Student: Which surface of the target does this nanobody cover?

Tutor: The target is a DUF3906 domain-containing protein from Tumebacillus. The nanobody, mainly through its CDR3 loop, covers one face of a helix and a neighbouring strand. All structures and outcomes here come from computer modelling, not measurement.

Student: The target sequence is: MYLYKLEAKGKGFPDAFVIVLAEDEEGAFQAADQLLQRNALGLIEVSEIAIVEKKRAEKANGYVLER

The starting binder, numbered sequentially rather than by an antibody scheme, is: EVQLVESGGGLVQAGGSLRLFCAASGFTDNSGNMAWLRQAPGKRREWVADINSGGNPRYADSVKDRFTISRDNAKNTVSLQMNSLKPEDTAIYFCARTKYGVTSEHPLSEELYPYWGQGTQVTVSS

Here is the predicted structure of the unmutated complex.
Amino acid sequence: MYLYKLEAKGKGFPDAFVIVLAEDEEGAFQAADQLLQRNALGLIEVSEIAIVEKKRAEKANGYVLER
Amino acid sequence: EVQLVESGGGLVQAGGSLRLFCAASGFTDNSGNMAWLRQAPGKRREWVADINSGGNPRYADSVKDRFTISRDNAKNTVSLQMNSLKPEDTAIYFCARTKYGVTSEHPLSEELYPYWGQGTQVTVSS
Repeated sequence: MYLYKLEAKGKGFPDAFVIVLAEDEEGAFQAADQLLQRNALGLIEVSEIAIVEKKRAEKANGYVLER
Repeated sequence: EVQLVESGGGLVQAGGSLRLFCAASGFTDNSGNMAWLRQAPGKRREWVADINSGGNPRYADSVKDRFTISRDNAKNTVSLQMNSLKPEDTAIYFCARTKYGVTSEHPLSEELYPYWGQGTQVTVSS
């Protein structure tokens, strides 16, 4: 089980970082896509999703997102 | 309706060459990754090569320097030039596409390819 940080781009939503728990990369891409669809207020078109980081899903692990 | 159709398979002598083509239709853009996978008799399907929307290729070690994947976004085609063919290259070759652009340091799992062609047979005689 890993904590993945993904970056997504497309139409109908701003460029986004998506953080998911998944067992593997295919799970991470699928979870990120689903979260983007659920988070959207309308129709979106995902054009790109990239895994930018992963960590073991352990206590105290996480990501700092500076903005 | 989206569709992938492979062509160019056939029988060739060892040391020979073949060029496979994959025609993509019904997709609204060229953002998806395209890949070739192959399945030899009695073996699991294996990744051969992939190429992203920007034309950046990746290859399995077993085919590196012998195979070249290329992509023509204007024609919605992907091709696989196969040179120096060996009997071990005998397989059904499948074209596959992701739903959108996907970036990973590793070859993508088959589950990330929702779109598949029917496959084309390549047979390399010794």

Binder S31, in CDR1, rests against target S47. Is the S31N variant predicted to bind less or more avidly than the start?

Tutor: Far more avidly, so it becomes the current lead. N31 still touches S47. Its larger amide may fit better, though the contacts alone don't explain the gain.

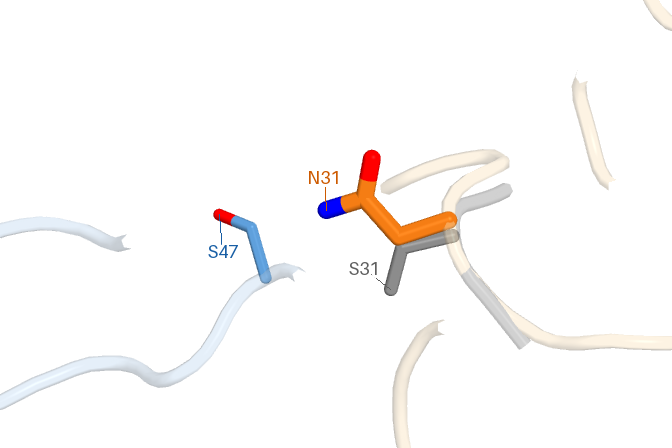
S31N beside target S47, with the old side chain gray, the new one orange and the target blue. Throughout, dashed lines are the polar contacts of just the one model drawn; the text counts only contacts that most of the models share.

Student: Binder G101 makes backbone hydrogen bonds with target S47 and I49, and binder H106 hydrogen-bonds to target E25. Does G101Y with H106N tighten predicted binding?

Tutor: No, it loosens it greatly, and no reliable pose emerges. Tyrosine may crowd the paired backbones, but either change could be responsible.

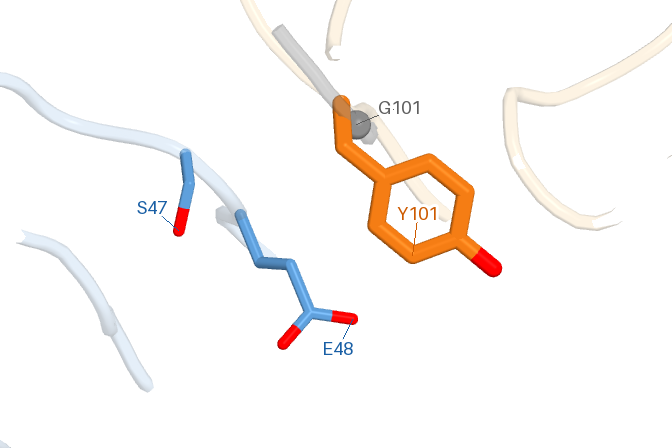
G101Y beside target S47 and E48.

Student: Binder Y100 hydrogen-bonds to target D33 and lies against D33, V46, S47 and I49. Would you call Y100S beneficial, detrimental or neutral?

Tutor: Highly detrimental in the prediction, with the binder's placement uncertain. Serine keeps a hydroxyl but is probably too short to span helix and strand.

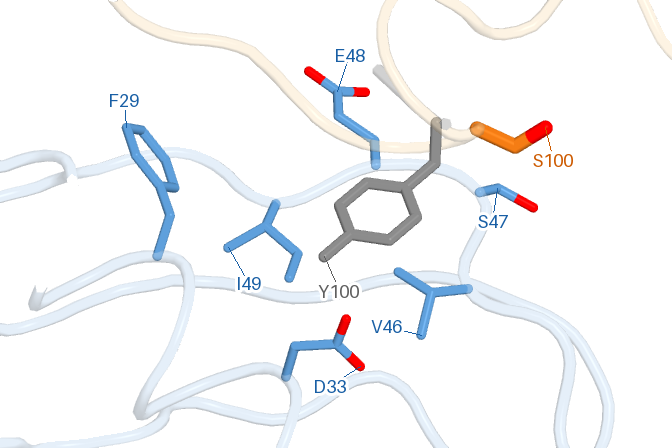
Y100S overlaid on the lead's pose, near target D33, V46, S47 and I49.

Student: Is Y100D, replacing that same ring, an upgrade over the current lead?

Tutor: No, a steep predicted downgrade, without a dependable pose. Aspartate likely forfeits the ring's packing while bringing negative charge toward target D33.

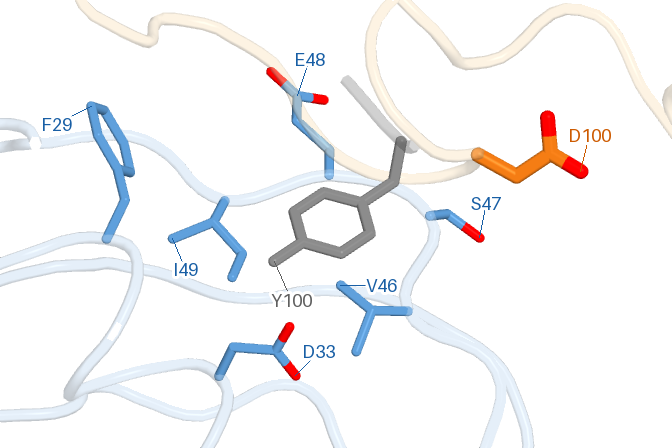
Y100D overlaid on the lead's pose, near target D33, V46, S47 and I49.

Student: Binder N31 touches target S47. Would N31K be a gain or a loss?

Tutor: A predicted loss. Lysine keeps that contact and forms a salt bridge with target E48. Binder T28 also gains a hydrogen bond to target E45, and binder K99 a salt bridge to target D33. These contacts don't explain the result, a reminder that extra interactions need not help.

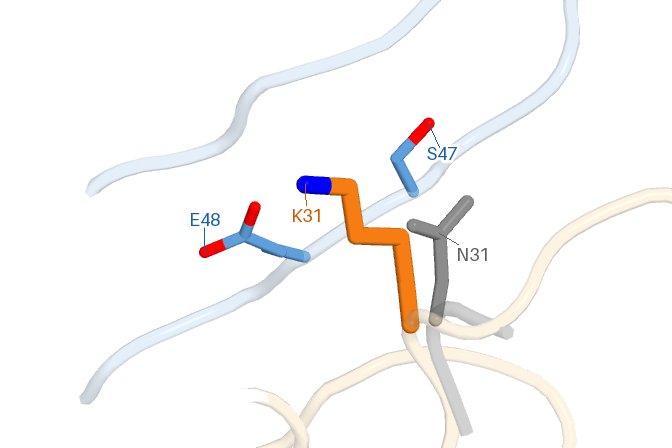
N31K beside target S47 and E48.

Student: N31S with H106T alters the residues meeting target S47 and E25. Is binding expected to be less or more avid?

Tutor: Much less avid, with no trustworthy pose. This reverses the helpful change at 31 and may also cost the bond to E25, but their shares can't be separated.

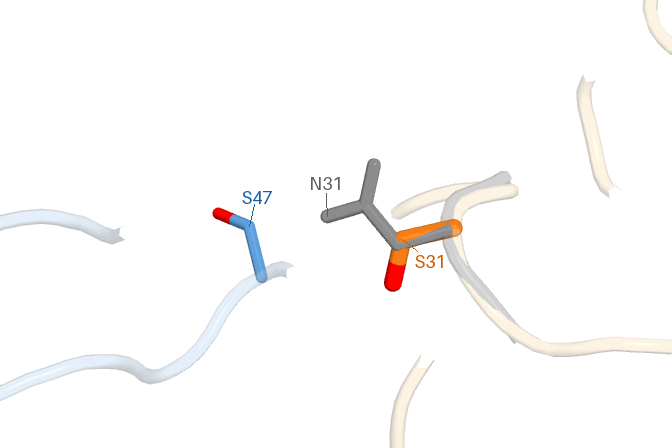
N31S overlaid on the lead's pose, beside target S47.

Student: Binder T103 pairs backbones with target I49 and I51, touches A50 and hydrogen-bonds to E48. Binder L112 leans on target E26 and F29. Does T103R with L112V bind more tightly in the model?

Tutor: No, less tightly. The backbone pairing and both positions' packing persist, but R103 makes no bond to E48. Binder S104 leaves target F29 and binder H106 loses its bond to target E25, although binder K99 gains a salt bridge to target D33. The shorter valine may seat the loop less well, but neither change is isolated.

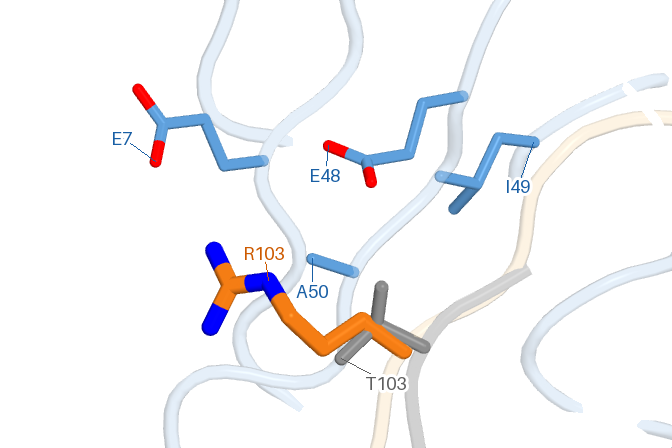
T103R near target E7, E48, I49 and A50.

Student: Back to the tyrosine between target D33 and the strand. Which label fits Y100L: beneficial, detrimental or neutral?

Tutor: Strongly detrimental, as computed, and the binder has no clear placement. Hydrophobicity alone seems insufficient, since leucine lacks both the flat ring and the hydroxyl.

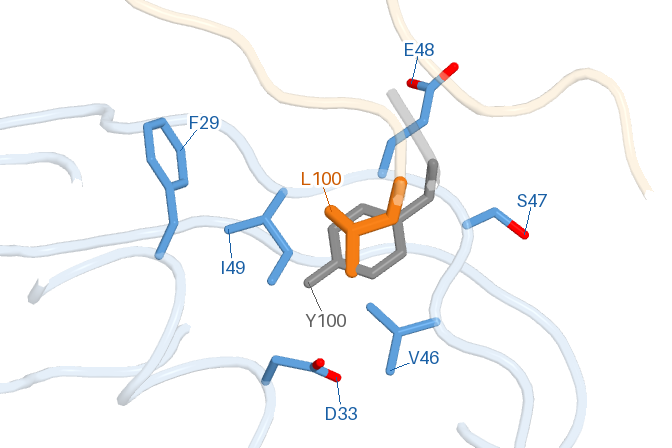
Y100L near target F29, D33, V46 and I49.

Student: Y100V with L112F replaces that tyrosine and the leucine on target E26 and F29. Is that an upgrade?

Tutor: No, a large predicted downgrade, leaving the pose unresolved. Given the other changes at 100, losing tyrosine could suffice, so this says little about F112.

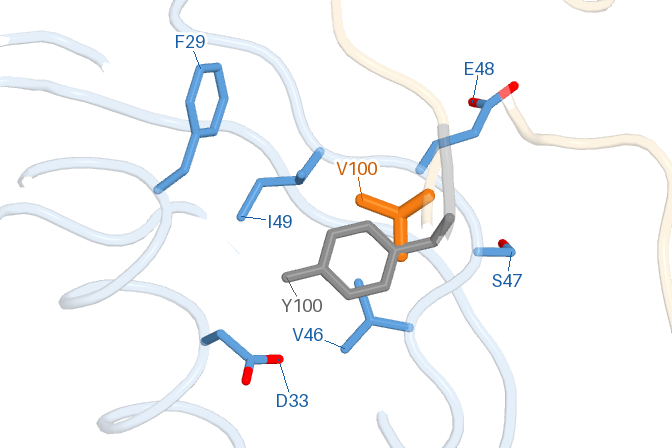
Y100V near target F29, D33, V46 and I49.

Student: Would L112N alone, at that same helix contact, be a gain or a loss?

Tutor: A heavy predicted loss, with no convincing pose. Asparagine is about leucine's size but polar, so it probably makes a poor partner for the ring of target F29.

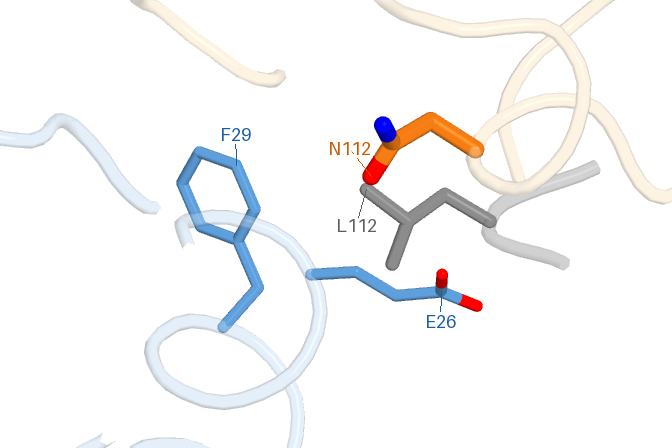
L112N beside target E26 and F29.

Student: Binder E111 lies against target E26, which is also acidic. Should the E111H variant bind less or more avidly?

Tutor: More avidly, by prediction. H111 keeps the contact and presumably relieves the repulsion between two negative charges. The current lead now carries S31N and E111H.

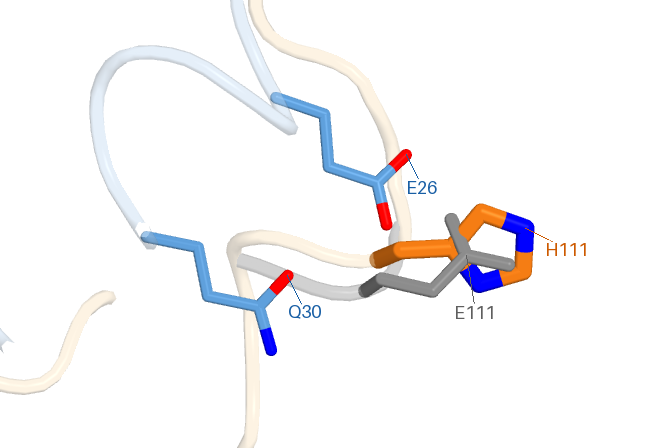
E111H beside target E26 and Q30.

Student: Binder G101 pairs with the backbone of target S47 and I49. Does G101E give tighter modelled binding than this lead?

Tutor: No, far weaker. The backbone bonds survive, but E101 presses against target E48, and binder N31 loses touch with target S47. Charge repulsion and crowding are both plausible causes.

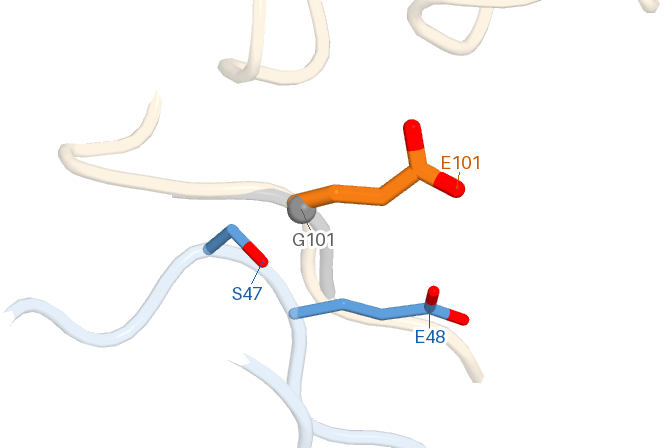
G101E beside target S47 and E48.

Student: Binder N31 meets target S47, while binder T103 runs along target I49, A50 and I51. Is N31S with T103R beneficial, detrimental or neutral?

Tutor: About neutral in the prediction, so the current lead stays. The pose shifts, those contacts remain, and R103 forms a salt bridge with target E48. That may offset the cost of returning to serine at 31.

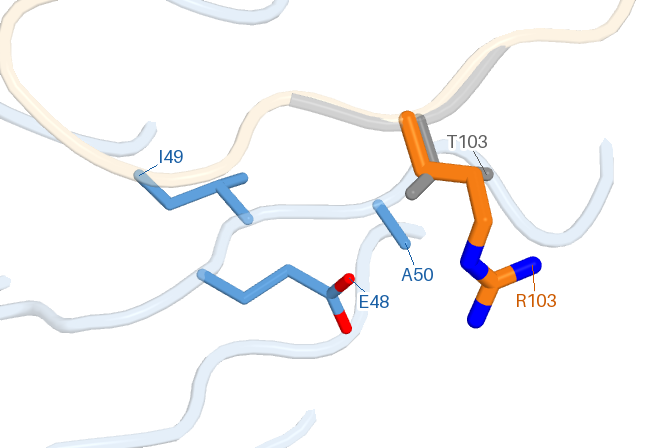
T103R beside target E48, I49 and A50.

Student: Is N31S with H111S, at the contacts with target S47 and E26, an upgrade?

Tutor: No, a predicted downgrade. S31 still touches S47, and S111 trades packing for a hydrogen bond to E26. Losing N31 could account for the drop, so serine's effect at 111 is unclear.

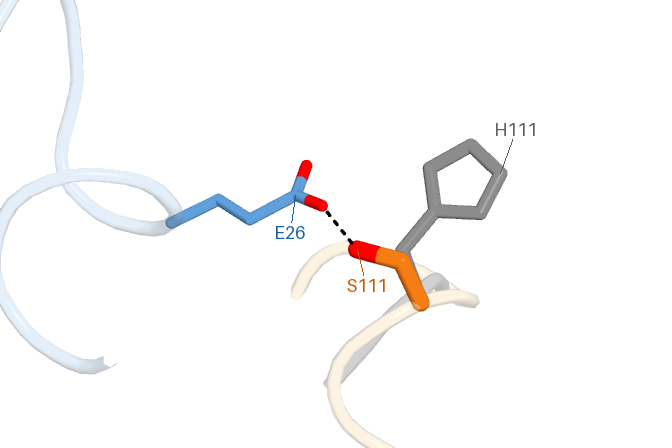
H111S beside target E26.

Student: Would Y100T, replacing the ring that reaches target D33 and the strand, be a gain or a loss?

Tutor: A large computed loss, with no reliable placement. Like the other replacements here, threonine probably cannot combine broad packing with the reach to bond to D33.

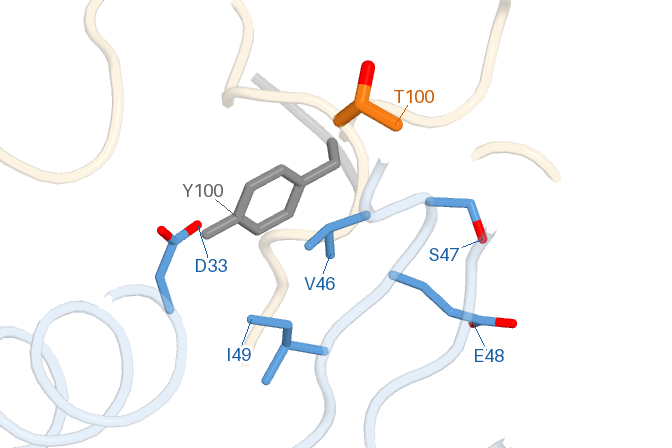
Y100T overlaid on the lead's pose, near target D33, V46, S47 and I49.

Student: G101F replaces the glycine paired with target S47 and I49. Is predicted binding less or more avid?

Tutor: Far less avid, and the pose is in doubt. Together with the tyrosine and glutamate variants, this suggests little room for a bulky side chain, or a backbone shape that suits glycine.

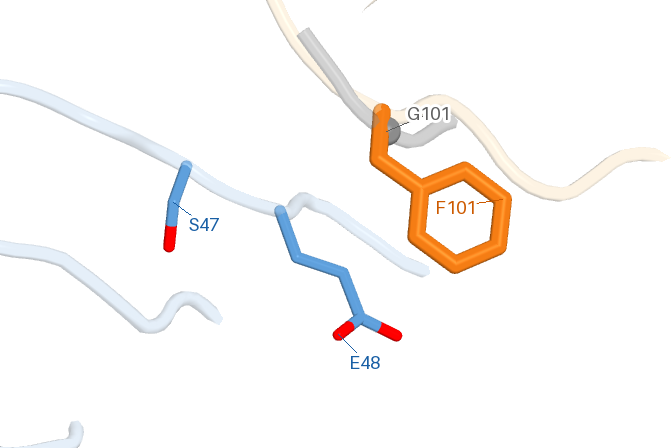
G101F beside target S47 and E48.

Student: Binder V102 touches target F29, and binder T103 follows target I49, A50 and I51. Is V102M with T103R expected to bind more tightly?

Tutor: Yes, far more tightly, and both join the current lead. M102 rests on F29, which binder L108 now touches too. R103 keeps the strand contacts and adds a salt bridge to target E48. Flexible methionine may fill the space around F29 while arginine complements the acidic strand, but neither can take sole credit.

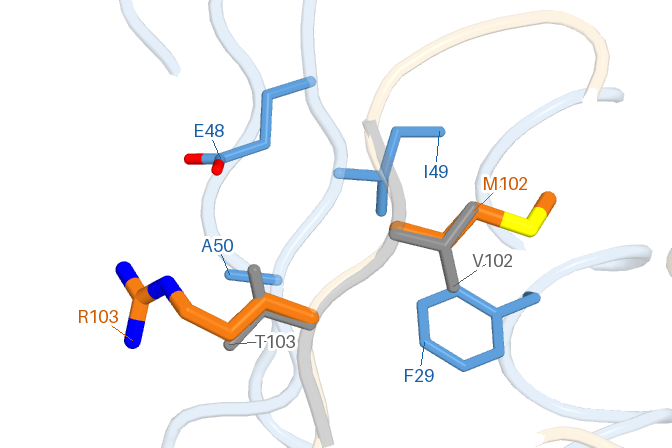
V102M and T103R near target F29, E48, I49 and A50.

Student: Binder L112 sits against target E26 and F29. Is L112F on its own an upgrade?

Tutor: No, a predicted downgrade. F112 keeps both contacts and reaches target Q30, and binder E105 and H106 gain backbone hydrogen bonds to target E25. However, binder S104 loses its bond to E25, and binder S109 and H111 come away from E26. The larger ring seems to displace its neighbours.

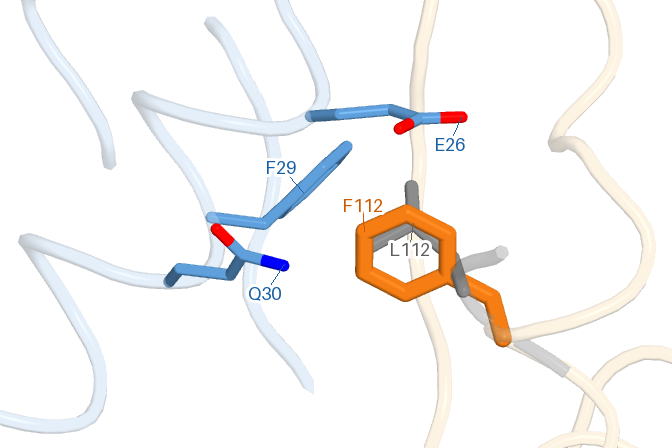
L112F beside target E26, F29 and Q30.

Student: Which design is best overall?

Tutor: The one carrying S31N, V102M, T103R and E111H. Its interface is confidently modelled, and it is predicted to bind far better than the start.

Its sequence is: EVQLVESGGGLVQAGGSLRLFCAASGFTDNNGNMAWLRQAPGKRREWVADINSGGNPRYADSVKDRFTISRDNAKNTVSLQMNSLKPEDTAIYFCARTKYGMRSEHPLSEHLYPYWGQGTQVTVSS

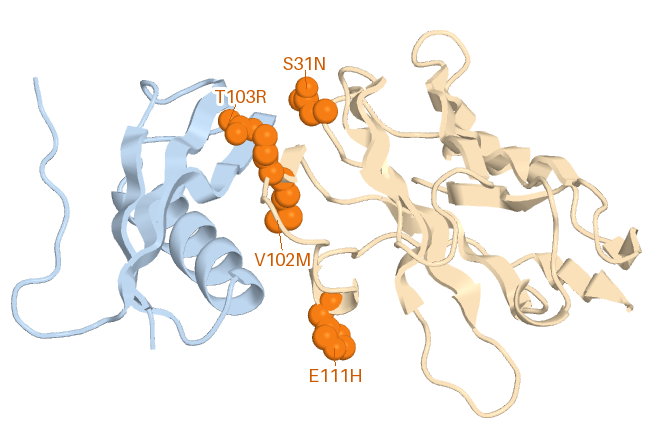
The final complex, with the target pale blue, the binder pale orange and side chains that differ from the start as orange spheres.

Student: What does this target want from a binder?

Tutor: The predictions favor a CDR3 whose backbone at 101 and 103 pairs with target S47, I49 and I51, with glycine at 101 and tyrosine at 100 reaching across to target D33. Around target F29 they favor medium-sized hydrophobic side chains: leucine at binder 112 and methionine at 102, the latter together with arginine at 103 facing target E48. They also prefer asparagine at binder 31 over serine or lysine, and histidine at 111.

They disfavor replacing binder Y100, adding bulk at 101, putting a polar or aromatic side chain at 112, and placing acidic groups beside target E26, D33 or E48.